Interviewer: The target is the C-terminal part of sporulation initiation factor Spo0A from Ruminococcus: MNNVVAIIVKTLLNLGIAPNTKGYHYLRDVIFMCVTSNEHITNFSKTLYAKLADKYQTSECSIERAVRHAIKSGWYRHNEELAEKIFMNTLQSTNDIPTNSVFISTVSEWIRINCADLL

The starting nanobody, numbered sequentially like the target, is: QVQLVETGGGLVQPGGSLRLSCTASGYTYDKYGDNWVRQAPGKGLEWLSGISSSGINIYYVDSVKGRFTISRDNAKNTLYLQMNSLQPDDTAVYFCARRVVDDQRLTITFYWGQGTQVTVSS

Folding the sequences together gives this model.
């Protein structure tokens, strides 16, 4: 039952996302929403950030900024092998820091593919 | 909160057909998917098919593709499984299951019916 959250948390930590940041909690929640969606979400920033802003009693802008910070600050301490597996087809090089949208969608799809039995 | 009741099981000869129904009652969130799962004697659970609450996204395990058809009637809150070309190894208790997702609590909850016996035998 909670295996989906555990896999999301493990993946985020291995991608260098510090668990003591607001951006970590936002990433965990938004990836959960994407992974468990019955439909593919193609414009996640309009719907998903609004849901997070309501849950955390903050603005969408603050959420976007916190997520950006968490990704940037963690990017160069991540597990290089895992990052290459997840992002190798979505970035020109592993030195490119993904955008918020690319990070969220790519990590979510990787989890869906590799953890499909957790539905 | 959600209660599921399967009907339509029974004894059928090899090559025969059955249609299973699962009626849901009680409160349910709008983010859910319904599934058919079976358990053969002495075996574990085998997930067979799923359908989204909208009816648009449908999934089958390869072993039943082409023989089984999942559908739903949202007006009756009822899930169906049409099973054709039944063979003795399809003998099992068949369960419907509703997968409910709570985005606020980050939880996935399955609600299970009691199951209905399907026996395929000469």
């Amino acid at each position: 039952m909670n295996n989906v959250v555990a896999i999301i948390v493990k993946t985020l930590l291995n991608l260098g996302i510090a668990p003591n940041t607001k951006g970590y909690h936002y990433l965990r929640d938004v990836i959960f929403m994407c992974v468990t969606s019955n439909e593919h979400i193609t414009n996640f920033s309009k719907t998903l950030y609004a849901k997070l802003a309501d849950k955390y009693q903050t603005s969408e802008c603050s959420i976007e900024r916190a997520v950006r910070h968490a990704i940037k600050s963690g990017w160069y301490r991540h597990n290089e092998e895992l990052a290459e597996k997840i992002f190798m087809n979505t970035l020109q090089s592993t030195n490119d820091i993904p955008t918020n949208s690319v990070f969220i969608s790519t990590v979510s799809e990787w989890i869906r593919i590799n953890c499909a039995d957790l539905l | 909160q959600v209660q599921l009741v399967e009907t339509g099981g029974g004894l059928v000869q090899p090559g025969g057909s059955l249609r299973l129904s699962c009626t849901a009652s009680g409160y349910t969130y709008d983010k859910y998917g319904d599934n058919w799962v079976r358990q053969a004697p002495g075996k574990g659970l085998e997930w067979l098919s799923g359908i989204s609450s909208s009816g648009i996204n449908i999934y089958y395990v390869d072993s039943v593709k082409g023989r089984f058809t999942i559908s739903r009637d949202n007006a009756k809150n009822t899930l169906y499984l049409q099973m054709n070309s039944l063979q003795p190894d399809d003998t099992a208790v068949y369960f419907c299951a509703r997968r409910v997702v709570d985005d606020q609590r980050l939880t996935i909850t399955f609600y299970w019916g009691q199951g209905t016996q399907v026996t395929v035998s000469s």

Designer: Every structure and binding outcome here is computed, not measured.

Interviewer: The first trial is D to I at position 103, in the binder's CDR3. Does it gain or lose affinity?

Designer: It loses predicted affinity, so the start remains our template, the best design so far. D103 rests against the target's M33, whereas the isoleucine variant finds no reliable binding mode. Hydrophobicity alone is apparently not enough here.

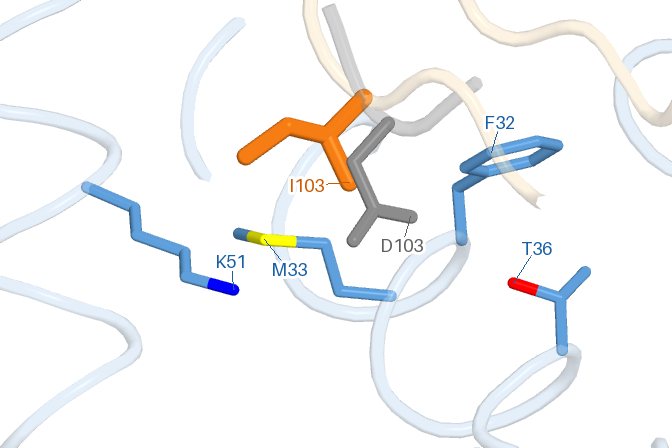
D to I at position 103, with the old side chain gray, the new one orange, and target F32, M33, T36 and K51 blue. Each close-up shows one of several predicted models, with close polar atoms joined by dashes; the discussion ignores those that don't recur across predictions.

Interviewer: Predict what V to L at position 101, with L to D at position 106, does to target engagement.

Designer: Much weaker engagement is predicted. In the template's CDR3, V101 lies against target F32 and T36, and L106 against target R28, D29 and F32. The variant has no convincing placement. Nonpolar cover for F32 may be lost, though the mutations cannot be separated here.

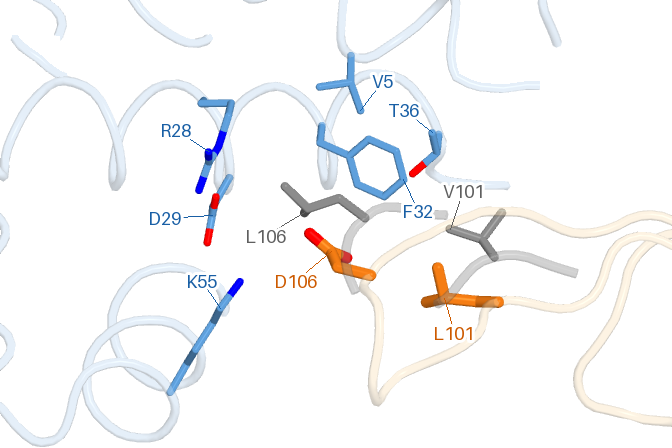
V to L at position 101 and L to D at position 106, overlaid on the template pose near target R28, D29, F32 and T36.

Interviewer: Does V to L at position 101 help or hurt alongside L to W at position 106?

Designer: It hurts badly in the prediction, and the docking is again uncertain. Both side chains stay hydrophobic but grow, so crowding around target F32 is plausible.

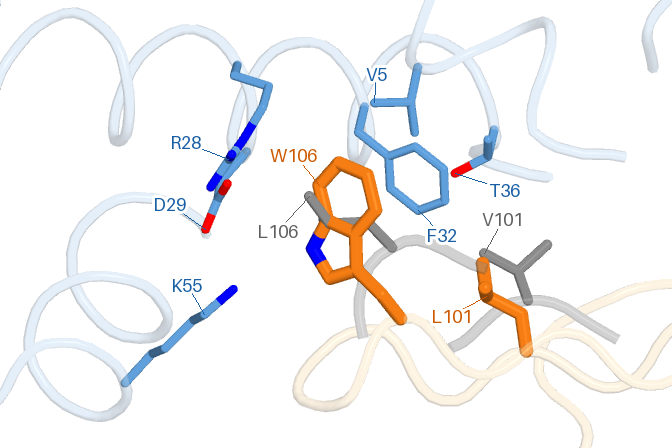
V to L at position 101 and L to W at position 106, overlaid on the template pose near target R28, D29, F32 and T36.

Interviewer: Does L to F at position 106 alone gain or lose affinity?

Designer: It loses a great deal of predicted affinity. Leucine's fit against target R28, D29 and F32 gives way to no dependable arrangement. A rigid ring may be the wrong shape for this spot.

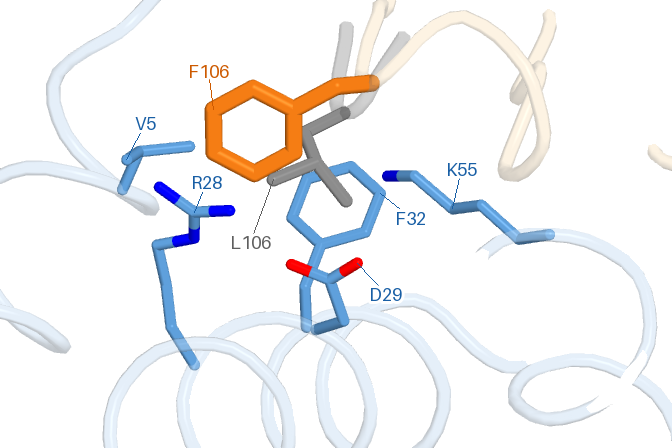
L to F at position 106, overlaid on the template pose near target R28, D29 and F32.

Interviewer: What does I to V at position 108, also in CDR3, mean for engagement?

Designer: No real change is expected, and the template keeps isoleucine. It only grazes target M1, V4, F32 and T36, while the smaller valine settles against F32. The extra carbon seems to contribute little.

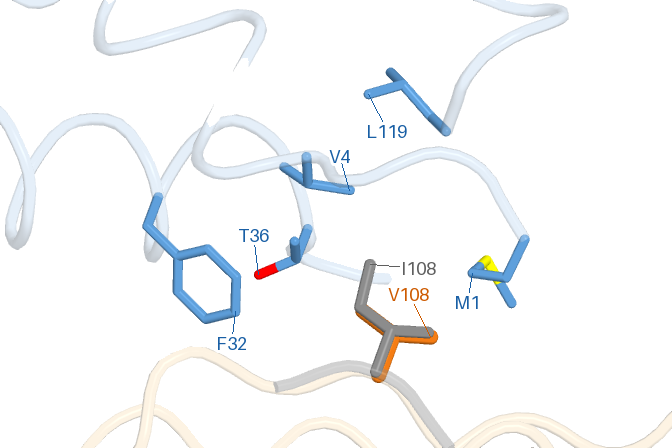
I to V at position 108, with target M1, V4, F32 and T36.

Interviewer: Does S to A at position 54, in CDR2, help or hurt?

Designer: Neither, by the prediction, so serine stays. Its hydrogen bond to target E39 disappears, and alanine hardly reaches that residue. That bond looks dispensable.

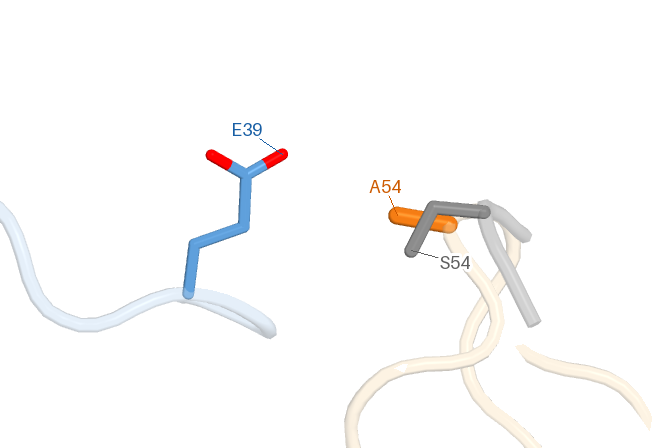
S to A at position 54, with target E39.

Interviewer: Is affinity gained or lost with R to W at position 99, in CDR3?

Designer: Predicted affinity is lost. Arginine only brushes target T36, N38 and L119, yet the tryptophan variant cannot be placed reliably. Such light contacts do not explain the loss.

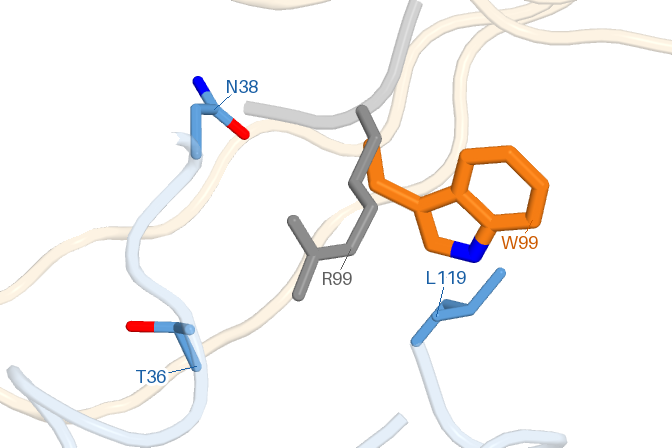
R to W at position 99, overlaid on the template pose near target T36, N38 and L119.

Interviewer: Predict engagement for Q to Y at position 104 with T to V at position 109, both in CDR3.

Designer: Stronger engagement is expected, and both mutations enter the template. Like glutamine, tyrosine lies against target K55 and hydrogen-bonds to it through its own backbone. Neither residue at 109 holds a lasting target contact. The unchanged contacts leave the gain unexplained, and neither mutation can take sole credit.

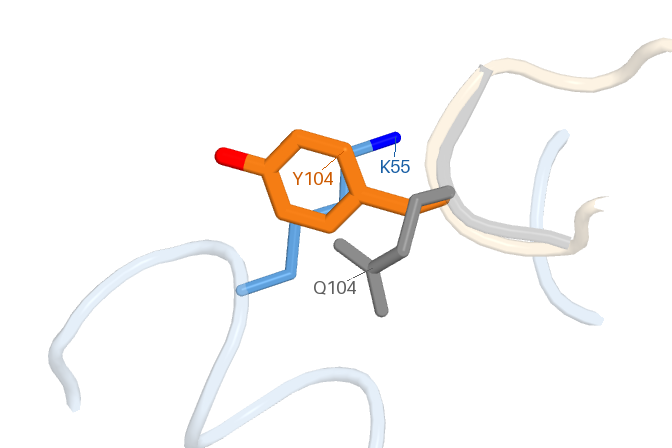
Q to Y at position 104, with target K55.

Interviewer: On that template, does L to Q at position 106 help or hurt?

Designer: It hurts modelled binding severely. Leucine's packing on target R28, D29 and F32 is replaced by no trustworthy pose. Glutamine is similar in size but polar, suggesting that this site needs hydrophobicity as well as shape.

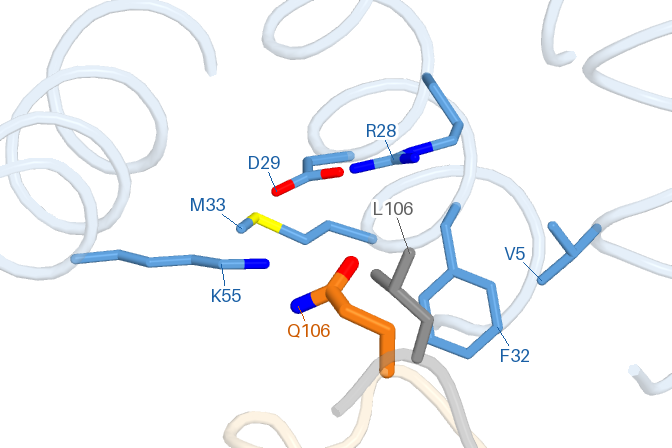
L to Q at position 106, overlaid on the template pose near target R28, D29 and F32.

Interviewer: Does G to P at position 33, in CDR1, gain or lose affinity?

Designer: Predicted affinity falls sharply. Glycine only skims target N38, but with proline the complex is poorly defined. Proline restricts the backbone and removes its amide hydrogen, so it may distort the loop.

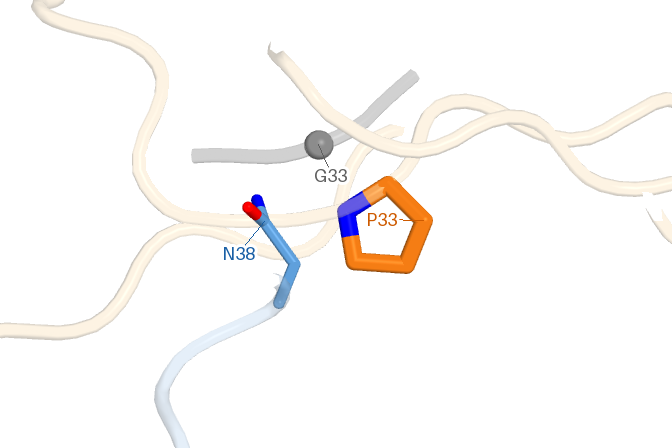
G to P at position 33, with target N38.

Interviewer: How does engagement respond to Y to E at position 104?

Designer: It is predicted to be far weaker. Tyrosine lies along target K55, and although glutamate could in principle pair with lysine, no credible pose emerges. Repulsion from the neighbouring target D54 is one possible reason.

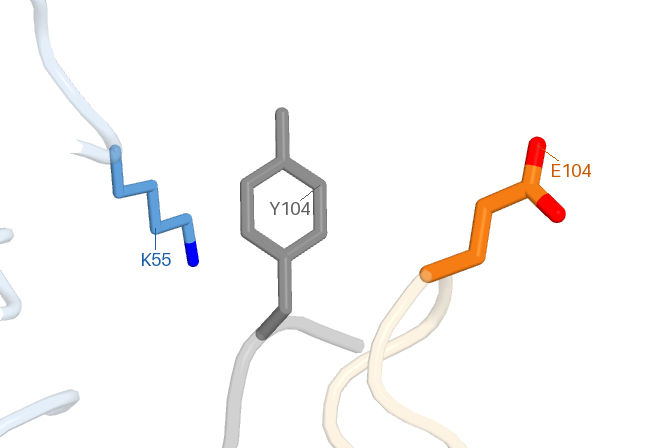
Y to E at position 104, overlaid on the template pose near target K55.

Interviewer: Does K to D at position 31, in CDR1, help or hurt?

Designer: It helps predicted binding and joins the template. Lysine hydrogen-bonds to target T36 and the backbone of M33. Aspartate instead bonds to S37 and N38 in the adjoining target loop, including the N38 backbone. A short hydrogen-bond acceptor seems well suited to that loop's hydroxyl and amide groups. Elsewhere, binder S53 gains a hydrogen bond to target E39, while binder R99 bonds to the backbone of target T36 and, through its own backbone, to N38.

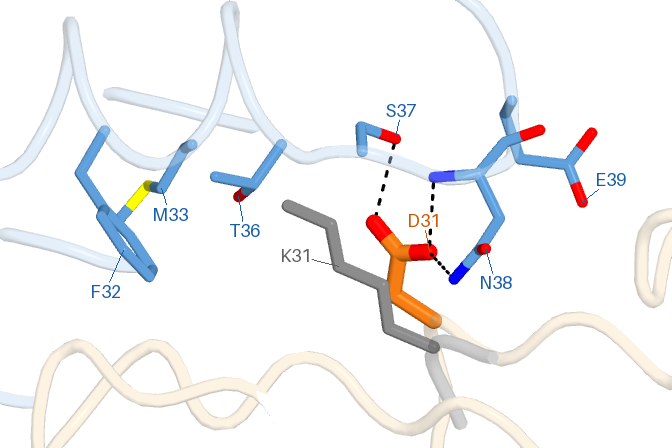
K to D at position 31, with target M33, T36, S37 and N38.

Interviewer: Does D to Y at position 102, in CDR3, raise or lower affinity?

Designer: It greatly lowers predicted affinity. Aspartate makes only glancing contact with target F32, and the tyrosine variant has no clear placement. The contacts offer no explanation, though loop shape could be involved.

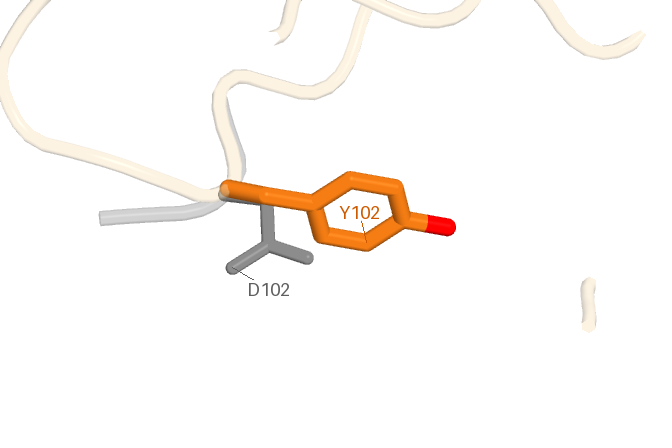
D to Y at position 102, overlaid on the template pose, with no target residue close enough to draw.

Interviewer: Predict engagement for V to T at position 101 with L to I at position 106.

Designer: Far weaker engagement is expected. Threonine keeps valine's contact with target T36 but loses F32. Isoleucine keeps target R28 and F32 but trades D29 for V5. Added polarity at 101, altered branching at 106, or both could be responsible.

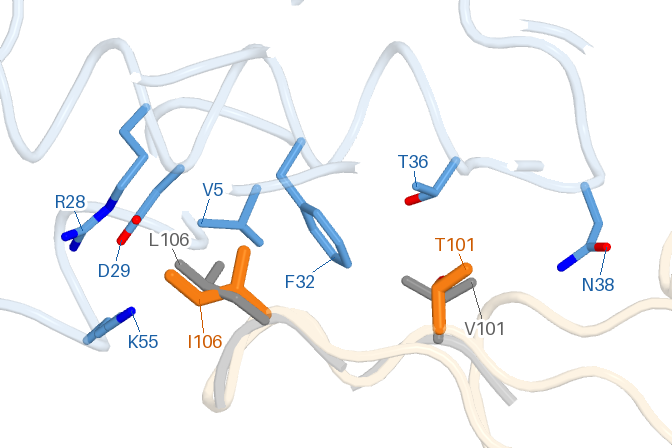
V to T at position 101 and L to I at position 106, with target V5, R28, D29, F32 and T36.

Interviewer: Does S to T at position 52, in CDR2, help or hurt?

Designer: It hurts in the prediction. Both residues hydrogen-bond to target E39, but serine sits against target N38, whereas threonine leans on E39. The added methyl group may disturb a close fit with this loop.

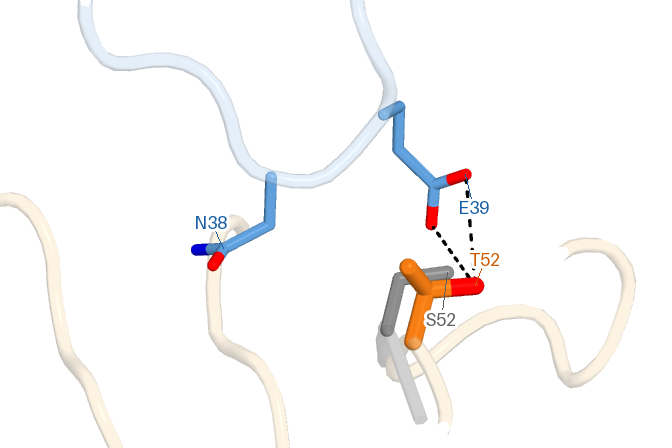
S to T at position 52, with target N38 and E39.

Interviewer: Does L to D at position 106, on its own, gain or lose affinity?

Designer: It loses heavily in predicted affinity, and no reliable pose remains. A carboxylate seems a poor substitute where leucine meets the target's aromatic F32 and acidic D29, even with R28 nearby.

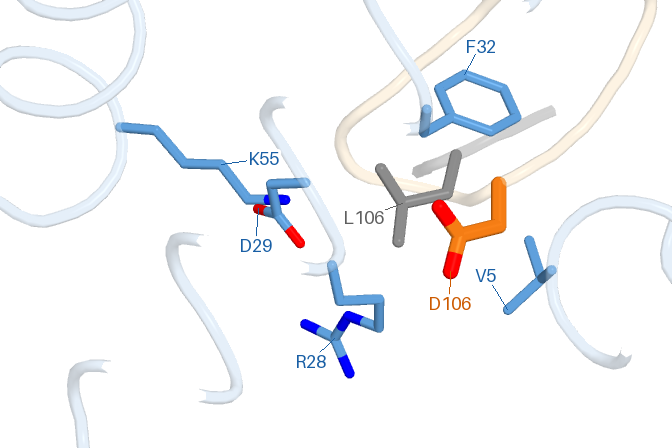
L to D at position 106, overlaid on the template pose near target R28, D29 and F32.

Interviewer: What is the consequence of D to F at position 103 for engagement?

Designer: Stronger engagement is predicted, and this becomes the template. In the preceding template, aspartate touches target M33 and forms a salt bridge with K51. Phenylalanine spreads across target D29, M33, K51, L52 and K55, and its backbone hydrogen-bonds to K55. Binder D30 takes over the K51 salt bridge, and binder Y104 gains a hydrogen bond to target D54. The ring probably suits a surface of methionine, leucine and lysine carbon chains. Isoleucine may lack that reach, although its trial uses an earlier template.

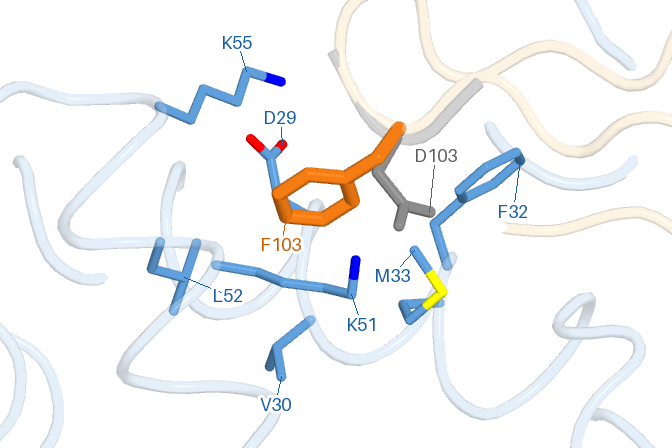
D to F at position 103, with target D29, M33, K51, L52 and K55.

Interviewer: Does Y to Q at position 104 help or hurt?

Designer: Neither, as computed, so tyrosine stays. Glutamine loses the hydrogen bond to target D54 but retains the packing and backbone bond to K55, while binder N57 gains contact with target H40. The ring appears unnecessary in this background.

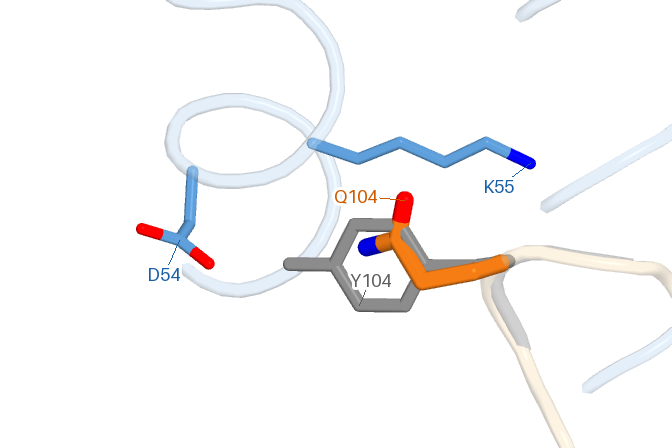
Y to Q at position 104, with target D54 and K55.

Interviewer: Which design ranks highest overall?

Designer: The one carrying K to D at position 31, D to F at position 103, Q to Y at position 104 and T to V at position 109. Its predicted binding is far better than the start's, with moderate confidence in the modelled interface. Its sequence is: QVQLVETGGGLVQPGGSLRLSCTASGYTYDDYGDNWVRQAPGKGLEWLSGISSSGINIYYVDSVKGRFTISRDNAKNTLYLQMNSLQPDDTAVYFCARRVVDFYRLTIVFYWGQGTQVTVSS

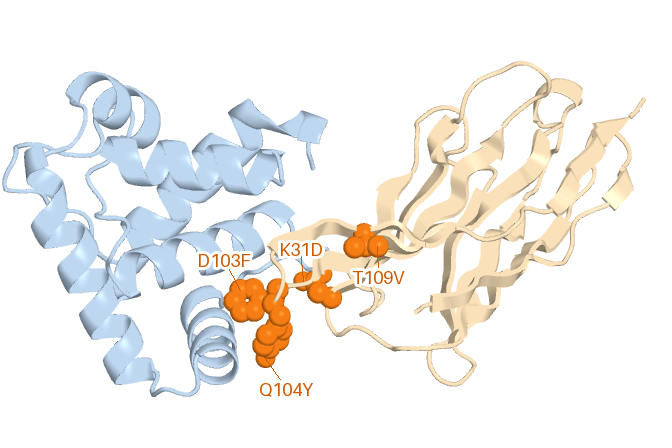
The final complex, with the target pale blue, the binder pale orange, and side chains that differ from the start as orange spheres.

Interviewer: What does this target want from a binder?

Designer: Against the target's helices, the predictions favor precisely shaped hydrophobic residues in CDR3: phenylalanine at 103 over target M33 and L52, and leucine at 106 beside target F32. Valine at 101 also covers F32, though it is never varied alone. At 104, tyrosine or glutamine can lie along target K55.

Against the target loop from S37 to E39, they favor small polar residues, especially aspartate at 31 and serine at 52, supported by hydrogen bonds from binder R99. Alanine at 54 and valine at 108 are tolerated.

They disfavor aromatic, polar or acidic replacements at binder position 106, isoleucine at 103, glutamate at 104 and threonine at 52. They also warn against proline at 33, tryptophan at 99 and tyrosine at 102, where light contact with the target does not mean freedom to mutate.